# Fitting a minibinder to acyl-homoserine-lactone synthase

This site on acyl-homoserine-lactone synthase posed a mixed chemical problem. Its aromatic and aliphatic side chains offered surface to bury, while its charged groups needed either partners or continued access to water. The binder had to accommodate both with 65 residues, presenting two helices and the loop between them. All structures and binding effects described here were computed, and none was measured.

Target sequence: MEILKNYDRELHPELFEQMFRGRASVFHERLNWPVTVCDGLEIDYYDRELEPAYILDVDERGTVRGSLRLLPTTAETMITREFLDFFDEPVDIIDPLMWECTKFCVHDGDAGTSVRLLLGLHDLCTSCGIERIIGLYELQMERVYARLGWTPERFAKAKPGFGNLAVGIWTVDEESHRRLLRSLARRCST

Starting binder: GLEELEKKLDDLIDAFLMEVAPAFPEGPVESMKPEDREAYHRQLKEINDVFDEVAEEEERERRRQ

In silico complex, binder last:
Amino acid sequence: MEILKNYDRELHPELFEQMFRGRASVFHERLNWPVTVCDGLEIDYYDRELEPAYILDVDERGTVRGSLRLLPTTAETMITREFLDFFDEPVDIIDPLMWECTKFCVHDGDAGTSVRLLLGLHDLCTSCGIERIIGLYELQMERVYARLGWTPERFAKAKPGFGNLAVGIWTVDEESHRRLLRSLARRCST
Amino acid sequence: GLEELEKKLDDLIDAFLMEVAPAFPEGPVESMKPEDREAYHRQLKEINDVFDEVAEEEERERRRQ
């Protein structure tokens, strides 16, 4: 598991290239979401103009299996910049101990990739004193998150006409860590 | 049995996240092409149906105890 900052791009160009190509493959090619792709790389405003952190699941050969992006709520986030009007509730929370998770995707992964990414995120939060993760998600995913081992508290639900979207808050605690470890163990059994 | 259903559930979730959707969607599903939107919802419905089967099996086991 690799934890990278934007300033690490010159030190790890192959890892960042794989991540940005993986994001293009997942969000543009498979999902046809309205993202910008240039030369096969999905890089957006937040990657270029802000200071995100990234967590990458990297195998022993240097292949990136999946990735996620973190943005501090003390600066611009995708929720506050792009989705604020989807909600009547005040989803523009500013808290130095709360970060937004975006761009979570598996692109060259195995069955354990999603859980390893969540464990890596949880471990990073614990080591840095980050208490909560905020994220935009589809309501039908709540049972999926619970099964993976880390369940959000639903903070807000999108207004009618904006789909089944919600803003959730994942609390960093010992229970979720233990459940994520059990979830990974189930996937490592053959 | 419950163990078999839970394994099926984990397999379906992992396949869904690897092939069709990220764990944290970046936008409204309505912006997808109609055929991709239908596939996304069909797979997510399958997962939720298995969740319901697990819940029913858990209830049957609780009542037996």

Each candidate was compared with the running best, initially the starting binder. Mutations were always in the binder, and the residues they are said to touch belong to the target.

## Proline 22 to valine

In the binder's loop, Pro22 rested against the target's Phe27, Trp33 and Cys105. The valine variant's predicted grip was no tighter or looser than before, so proline stayed.

Val22 only grazed Tyr145, but binder Val20 picked up Leu31 and binder Ala23 packed against Tyr145. Those neighbors may have made up for the lost contacts.

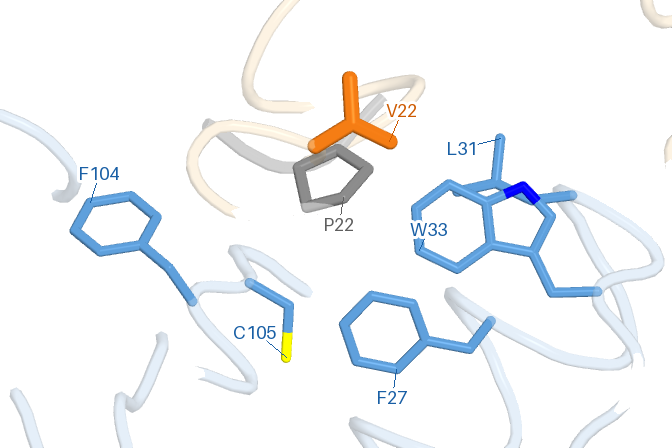
Proline 22 to valine, with the old side chain in gray, the new one in orange, and target residues including Phe27, Trp33 and Cys105 in blue. Only one of the repeated predictions is pictured each time, with dashes for its possible hydrogen bonds; the text counts only contacts that most of the models share.

## Glutamate 26 to proline and leucine 44 to phenylalanine

Loop residue Glu26 touched Phe27, Trp33, Thr102 and Lys103 and hydrogen-bonded to the Lys103 backbone. Leu44, in the second helix, touched Gln140. Built from the running best, this variant was predicted to be the stronger binder, and both mutations were carried forward.

Pro26 sat against Phe27, Trp33 and Val35, while Phe44 reached Gln140, Met141 and Val144. Removing a carboxylate from aromatic surroundings may have lowered the cost of shedding water, and the larger side chain at 44 may have added packing. Neither mutation was tested alone.

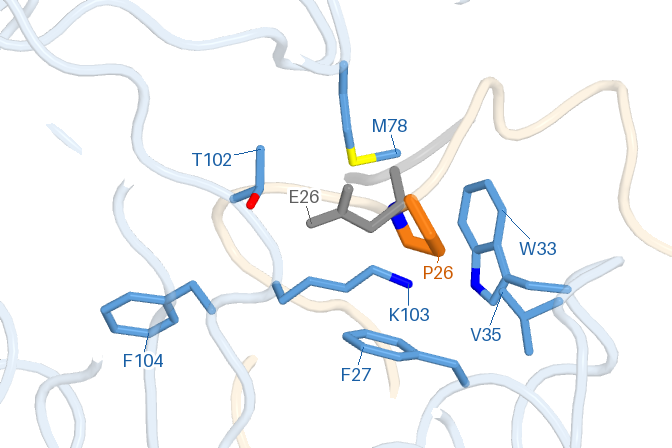
Glutamate 26 to proline, with target residues including Phe27, Trp33, Val35 and Lys103.

## Alanine 23 to tryptophan and aspartate 36 to alanine

Ala23, in the loop, touched Phe104 and made a backbone hydrogen bond to Tyr145. Asp36, in the second helix, only brushed Leu31 and Asn32. The predicted change in binding was an increase, and both mutations joined the running best.

Trp23 contacted Phe104, Leu118, Tyr145, Leu148 and Trp170, and Ala36 settled against Leu31. Filling hydrophobic space beyond alanine's reach was a plausible benefit, but so was removing a charge beside Leu31.

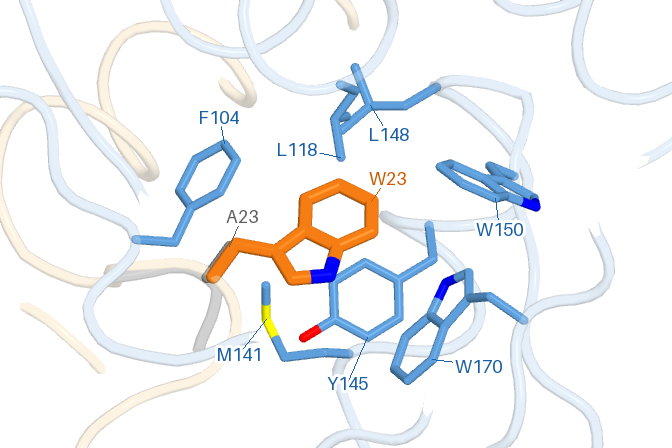
Alanine 23 to tryptophan, with target residues including Phe104, Leu118, Tyr145, Leu148 and Trp170.

## Serine 31 to isoleucine

Loop residue Ser31 made glancing contact with Asn32, Trp33 and Pro34. The isoleucine variant's modelled grip was about as tight as before, and serine was retained.

Ile31 lay against Trp33 and Pro34. Extra packing on this target loop apparently added little.

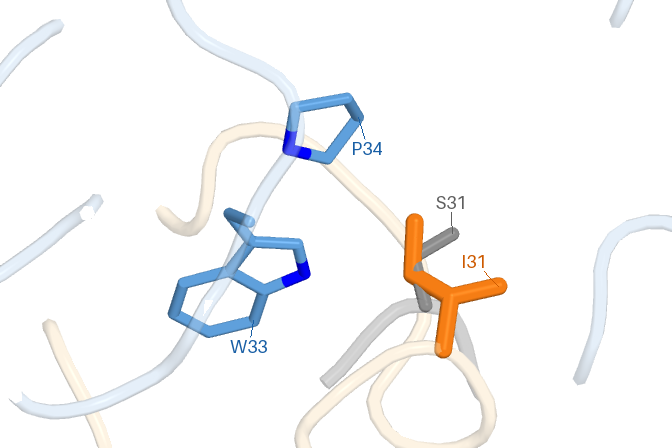
Serine 31 to isoleucine, beside the target's Trp33 and Pro34.

## Phenylalanine 24 to leucine

From the loop, Phe24 reached Cys101, Phe104, Gly135 and Trp170. The leucine variant, made from the running best, was the weaker binder in the prediction and was dropped.

Leu24 kept Cys101 and Trp170 but lost Phe104 and Gly135, and binder Trp23 also came away from Trp170. Leucine probably filled this pocket less completely than a flat aromatic ring.

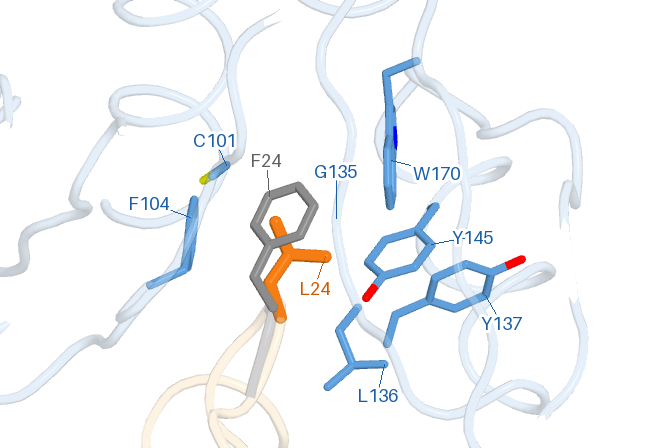
Phenylalanine 24 to leucine, with target residues including Cys101, Phe104, Gly135 and Trp170.

## Valine 20 to phenylalanine

Val20, in the first helix, lay just within reach of Leu31. Computed binding showed essentially no change with phenylalanine, so valine stayed.

Phe20 packed against Leu31, while binder Pro22 lost Leu31 and Phe27 and gained Met141. The ring seemed to redistribute packing without improving it.

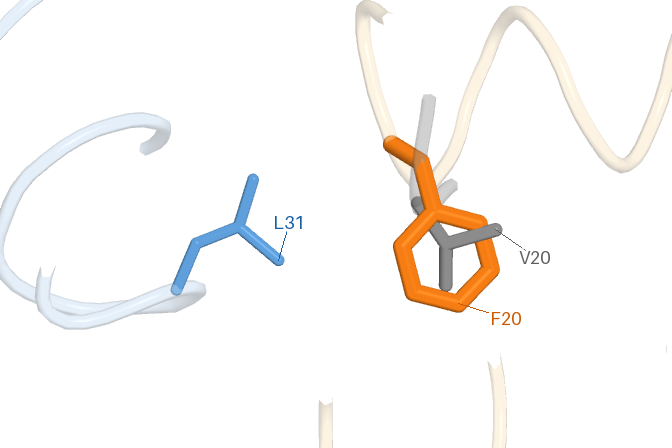
Valine 20 to phenylalanine, beside the target's Leu31.

## Phenylalanine 24 to methionine

This candidate put a flexible thioether in place of the ring that touched Cys101, Phe104, Gly135 and Trp170. Its predicted grip was looser than before, and it was set aside.

Met24 turned to Met78 and Thr102, and its backbone hydrogen-bonded to that of Leu136. These contacts apparently could not replace the ring's packing against the target's aromatics.

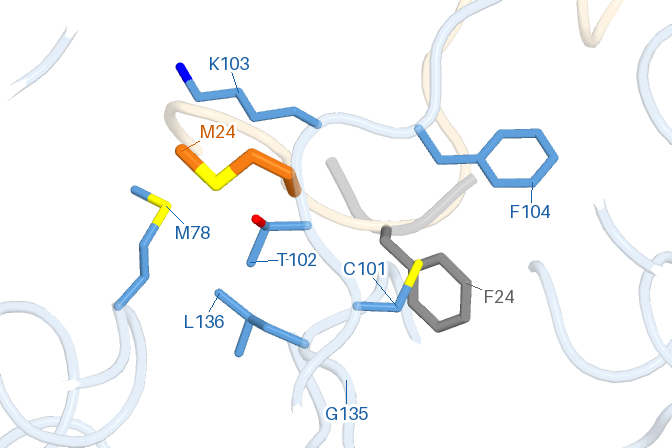
Phenylalanine 24 to methionine, with target residues including Met78, Thr102, Phe104 and Leu136.

## Glycine 27 to serine

Gly27, in the loop, skimmed Trp33, Phe83, Glu138 and Leu165. Derived from the running best, the serine variant was predicted to be neither stronger nor weaker and was not adopted.

Ser27 leaned on Trp33. The loop seemed to have room for a small side chain here without needing one.

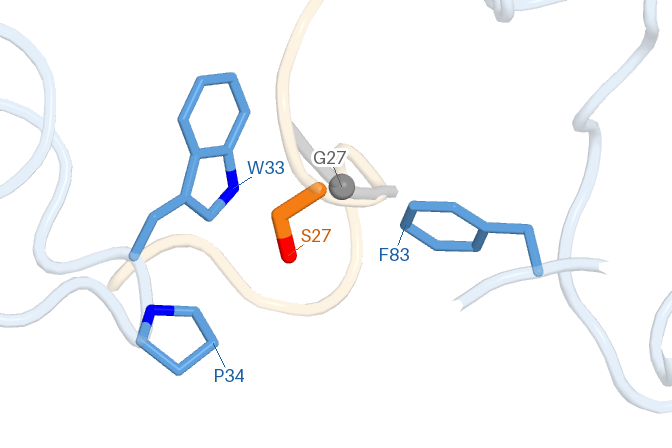
Glycine 27 to serine, near the target's Trp33, Pro34 and Phe83.

## Proline 26 to tryptophan and isoleucine 47 to tyrosine

Pro26 lay against Phe27 and Trp33, while Ile47, in the second helix, scarcely reached Val144. The predicted change in binding was a large decrease, and neither mutation was kept.

Trp26 left Phe27 and contacted Trp33, Pro34, Met78 and Phe83, and Tyr47 packed against Val144. Binder Pro28 lost both its backbone hydrogen bond to Trp33 and its contact with Leu165. Exchanging a compact, rigid residue for a bulky one may have distorted the loop, though the tyrosine could also have contributed.

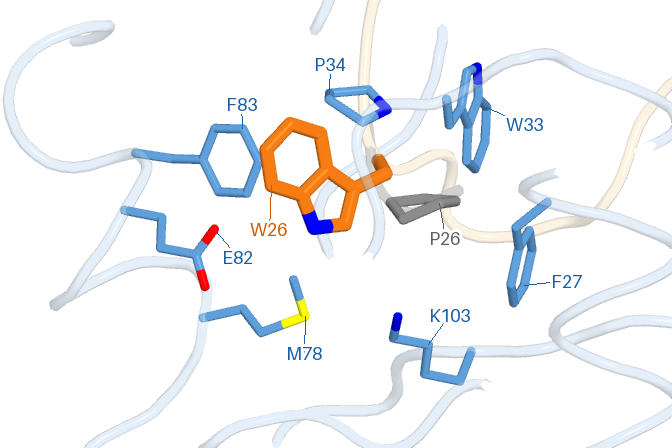
Proline 26 to tryptophan, with target residues including Phe27, Trp33, Pro34, Met78 and Phe83.

## Phenylalanine 24 to valine and lysine 33 to leucine

Phe24 occupied the pocket by Phe104 and Trp170. Further along the loop, binder Lys33 touched Asn32 and hydrogen-bonded to the backbones of Glu29, Arg30 and Leu31. The variant's modelled grip was looser, so the running best stood.

Val24 found no lasting contact, and Leu33 kept only Asn32. An emptied pocket and lost hydrogen bonds were both likely costs, which this candidate could not separate.

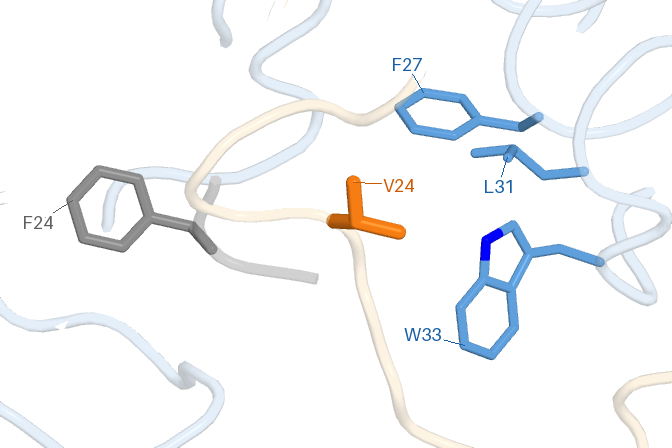
Phenylalanine 24 to valine, with the old binder laid onto the new pose near the target's Phe27, Leu31 and Trp33.

## Methionine 18 to lysine and proline 25 to methionine

Met18, in the first helix, touched Val106 and Asp110 and made a backbone hydrogen bond to Arg30. Loop residue Pro25 touched Trp33. Built on the running best, the variant was predicted to bind about equally well and was not carried forward.

Lys18 kept Arg30 and Val106 and hydrogen-bonded to the Gly109 backbone. Met25 kept Trp33, adding Glu138 and a backbone hydrogen bond with Leu136. Binder Lys33 lost its bond to Arg30, so gains and losses may have cancelled.

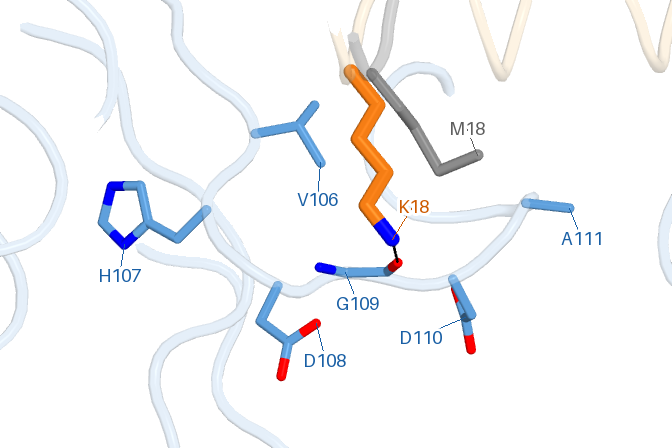
Methionine 18 to lysine, with target residues including Val106, Gly109 and Asp110.

## Phenylalanine 16 to tyrosine and valine 29 to alanine

Phe16, in the first helix, rested on Met141. Val29, in the loop, held Glu138 through packing and a backbone hydrogen bond. Computed binding decreased, and both mutations were discarded.

Tyr16 still touched Met141, but Ala29 had no stable partner, and binder Pro28 lost its hydrogen bond to Trp33. This suggested a less well seated loop, although a penalty from the tyrosine hydroxyl could not be excluded.

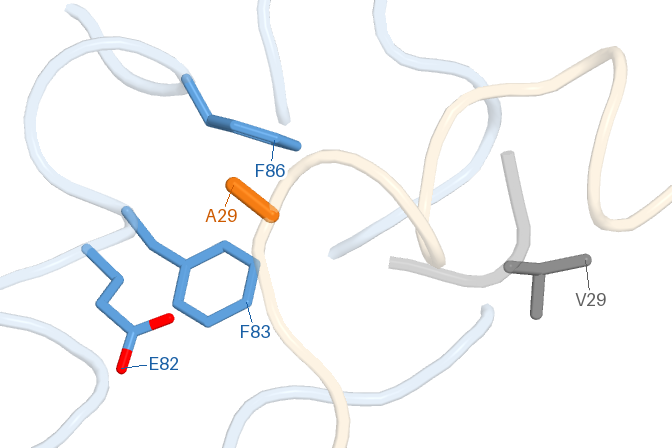
Valine 29 to alanine, with the old binder laid onto the new pose near the target's Glu82, Phe83 and Phe86.

## Isoleucine 13 to tyrosine and valine 29 to tyrosine

Ile13, in the first helix, fitted against Val144, Arg147 and Leu148, and Val29 engaged Glu138. The variant's predicted grip was far looser than before, and it was rejected.

The binder could not be placed reliably on the target, so no new contacts could be assigned. Either tyrosine might have been too large for its site, but that remained a guess.

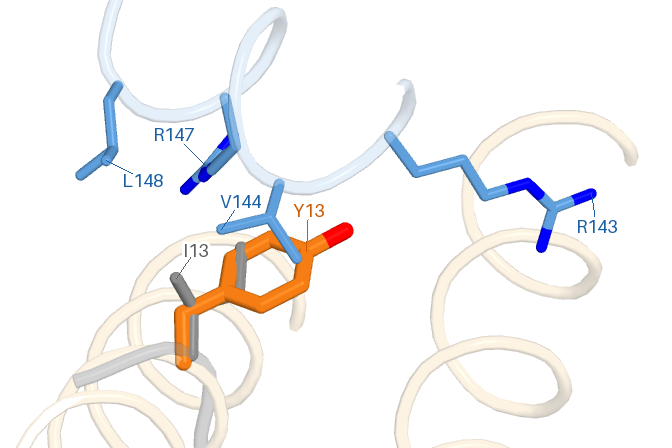
Isoleucine 13 to tyrosine, with the target's Arg143, Val144, Arg147 and Leu148.

## Glutamate 6 to proline

Glu6, in the first helix, formed a salt bridge with Arg147. Made from the running best, the proline variant was predicted to be the weaker binder, so glutamate stayed.

Pro6 had a backbone hydrogen bond to Arg147 but no charge to pair with it. Proline also lacks an amide hydrogen, so it may have unsettled the helix as well.

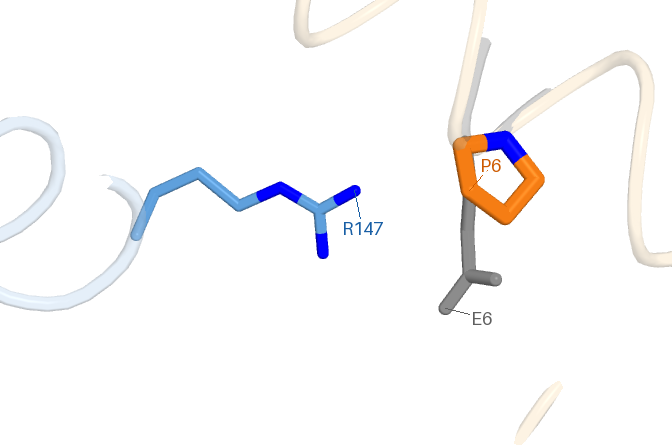
Glutamate 6 to proline, beside the target's Arg147.

## Asparagine 48 to leucine

Asn48, in the second helix, hydrogen-bonded to Arg143. The predicted change in binding was negligible, and asparagine remained.

Leu48 hardly reached Arg143, and binder Asp52 lost its salt bridge to the same residue. These polar links seemed to contribute little, perhaps because water could replace them.

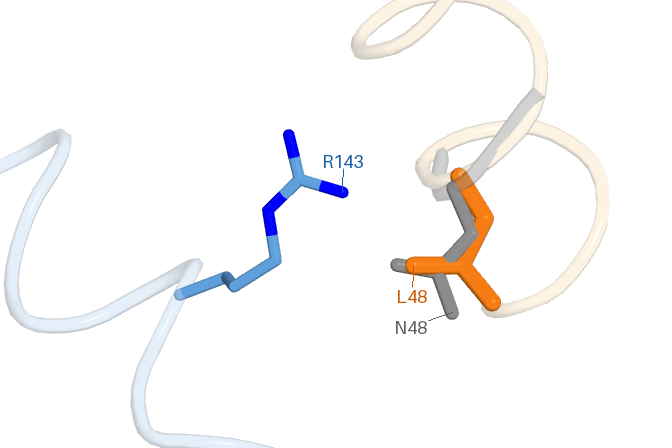
Asparagine 48 to leucine, beside the target's Arg143.

## Phenylalanine 24 to tryptophan

Phe24 still sat among Cys101, Phe104, Gly135 and Trp170. The tryptophan variant's predicted grip was tighter than before, and it became the running best.

Trp24 kept those partners, added Thr102, Leu118, Leu121 and Ile133, and made backbone-to-backbone hydrogen bonds with Lys103 and Phe104. The indole probably filled spare room in the pocket, consistent with the poorer showing of the nonaromatic replacements.

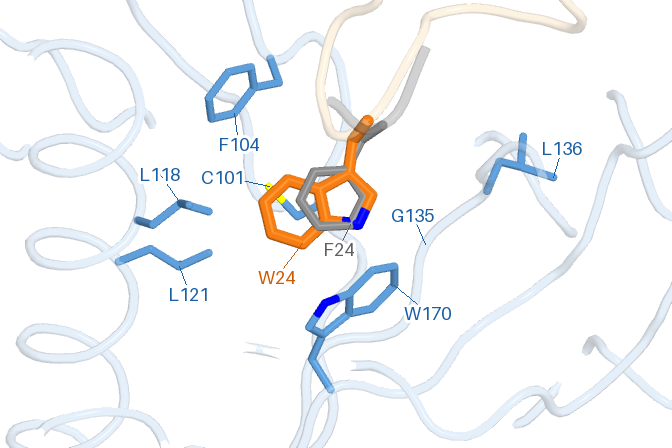
Phenylalanine 24 to tryptophan, with target residues including Cys101, Phe104, Leu118, Leu121 and Trp170.

## Tryptophan 23 to leucine

Trp23 now touched Phe104, Leu118, Tyr145 and Leu148, with a backbone hydrogen bond to Tyr145. Built from the running best, the leucine variant was predicted to be the stronger binder and was carried forward.

Leu23 packed against the same residues. The hydrogen bond to Tyr145 passed to binder Trp24, and binder Leu17 gained Leu148. With a tryptophan next door, leucine may have supplied the reach that alanine lacked while causing less crowding than another indole.

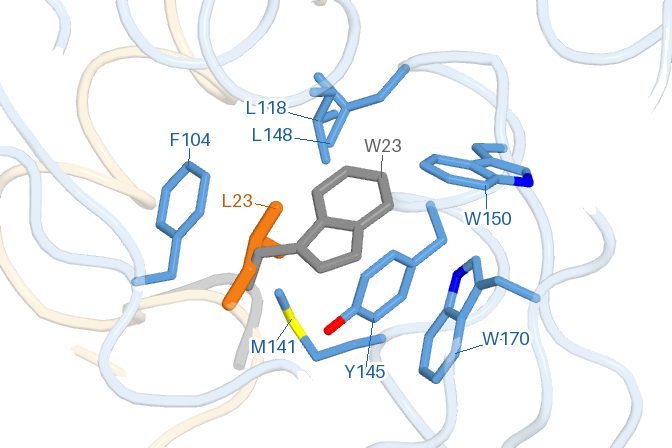
Tryptophan 23 to leucine, with target residues including Phe104, Leu118, Tyr145 and Leu148.

## Leucine 9 to valine

Leu9, in the first helix, lay against Arg147. The computed change in binding was a large decrease, and leucine was kept.

Val9 still touched Arg147. Elsewhere, binder Leu17 lost Leu148 and binder Ile13 regained Val144, among other exchanges, but the contacts did not explain so large a drop. Valine's lower helix propensity was one possible cause.

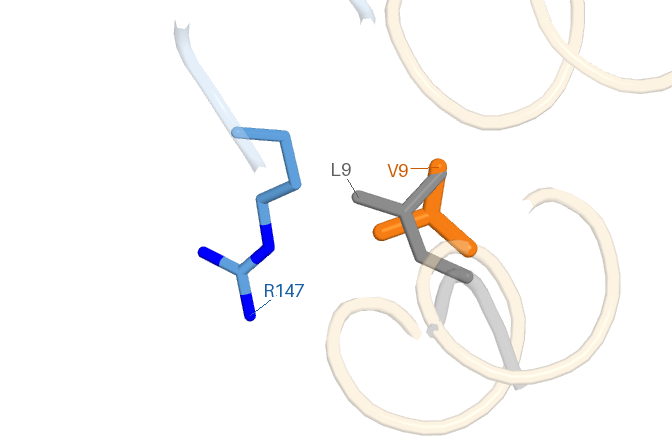
Leucine 9 to valine, beside the target's Arg147.

## The best design overall

The candidate with tryptophan 23 to leucine finished as the best design, with far stronger predicted binding than the start and a confidently modelled interface. It differed from the starting binder by Leu23, Trp24, Pro26, Ala36 and Phe44.

Final binder: GLEELEKKLDDLIDAFLMEVAPLWPPGPVESMKPEAREAYHRQFKEINDVFDEVAEEEERERRRQ

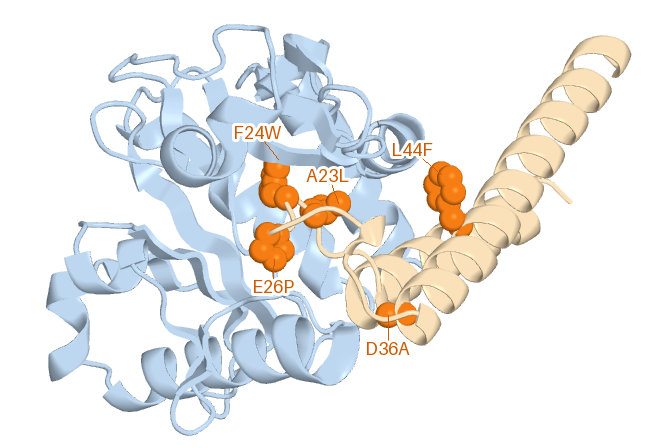
The whole final complex, with the target in pale blue, the binder in pale orange and the side chains that differ from the start as orange spheres.

## What this target wanted from a binder

The predictions favored a loop that filled the hydrophobic pocket around the target's Phe104, Leu118 and Trp170. Binder position 24 did best with a large aromatic, tryptophan above phenylalanine, and beside that tryptophan, position 23 did better with leucine than with another indole. Binder Pro26 against the target's Phe27 and Trp33, Ala36 against Leu31 and Phe44 against Gln140 were also favored, though each was introduced only as half of a pair.

In the first helix, the predictions supported keeping binder Glu6 and Leu9 at the target's Arg147, one to pair with its charge and one to pack against it. Paired mutations gave more tentative support to binder Ile13, Val29 and Lys33. The salt bridges from binder Asp10 and Asp14 to the target's arginines persisted but were never tested.

The changes to avoid, according to the predictions, were nonaromatic residues at binder position 24, proline at 6, valine at 9 and possibly bulky aromatics at 13, 26, 29 or 47. Extra packing at 20, 27 or 31 brought no predicted gain, so added bulk seemed most useful where the target had a pocket to receive it.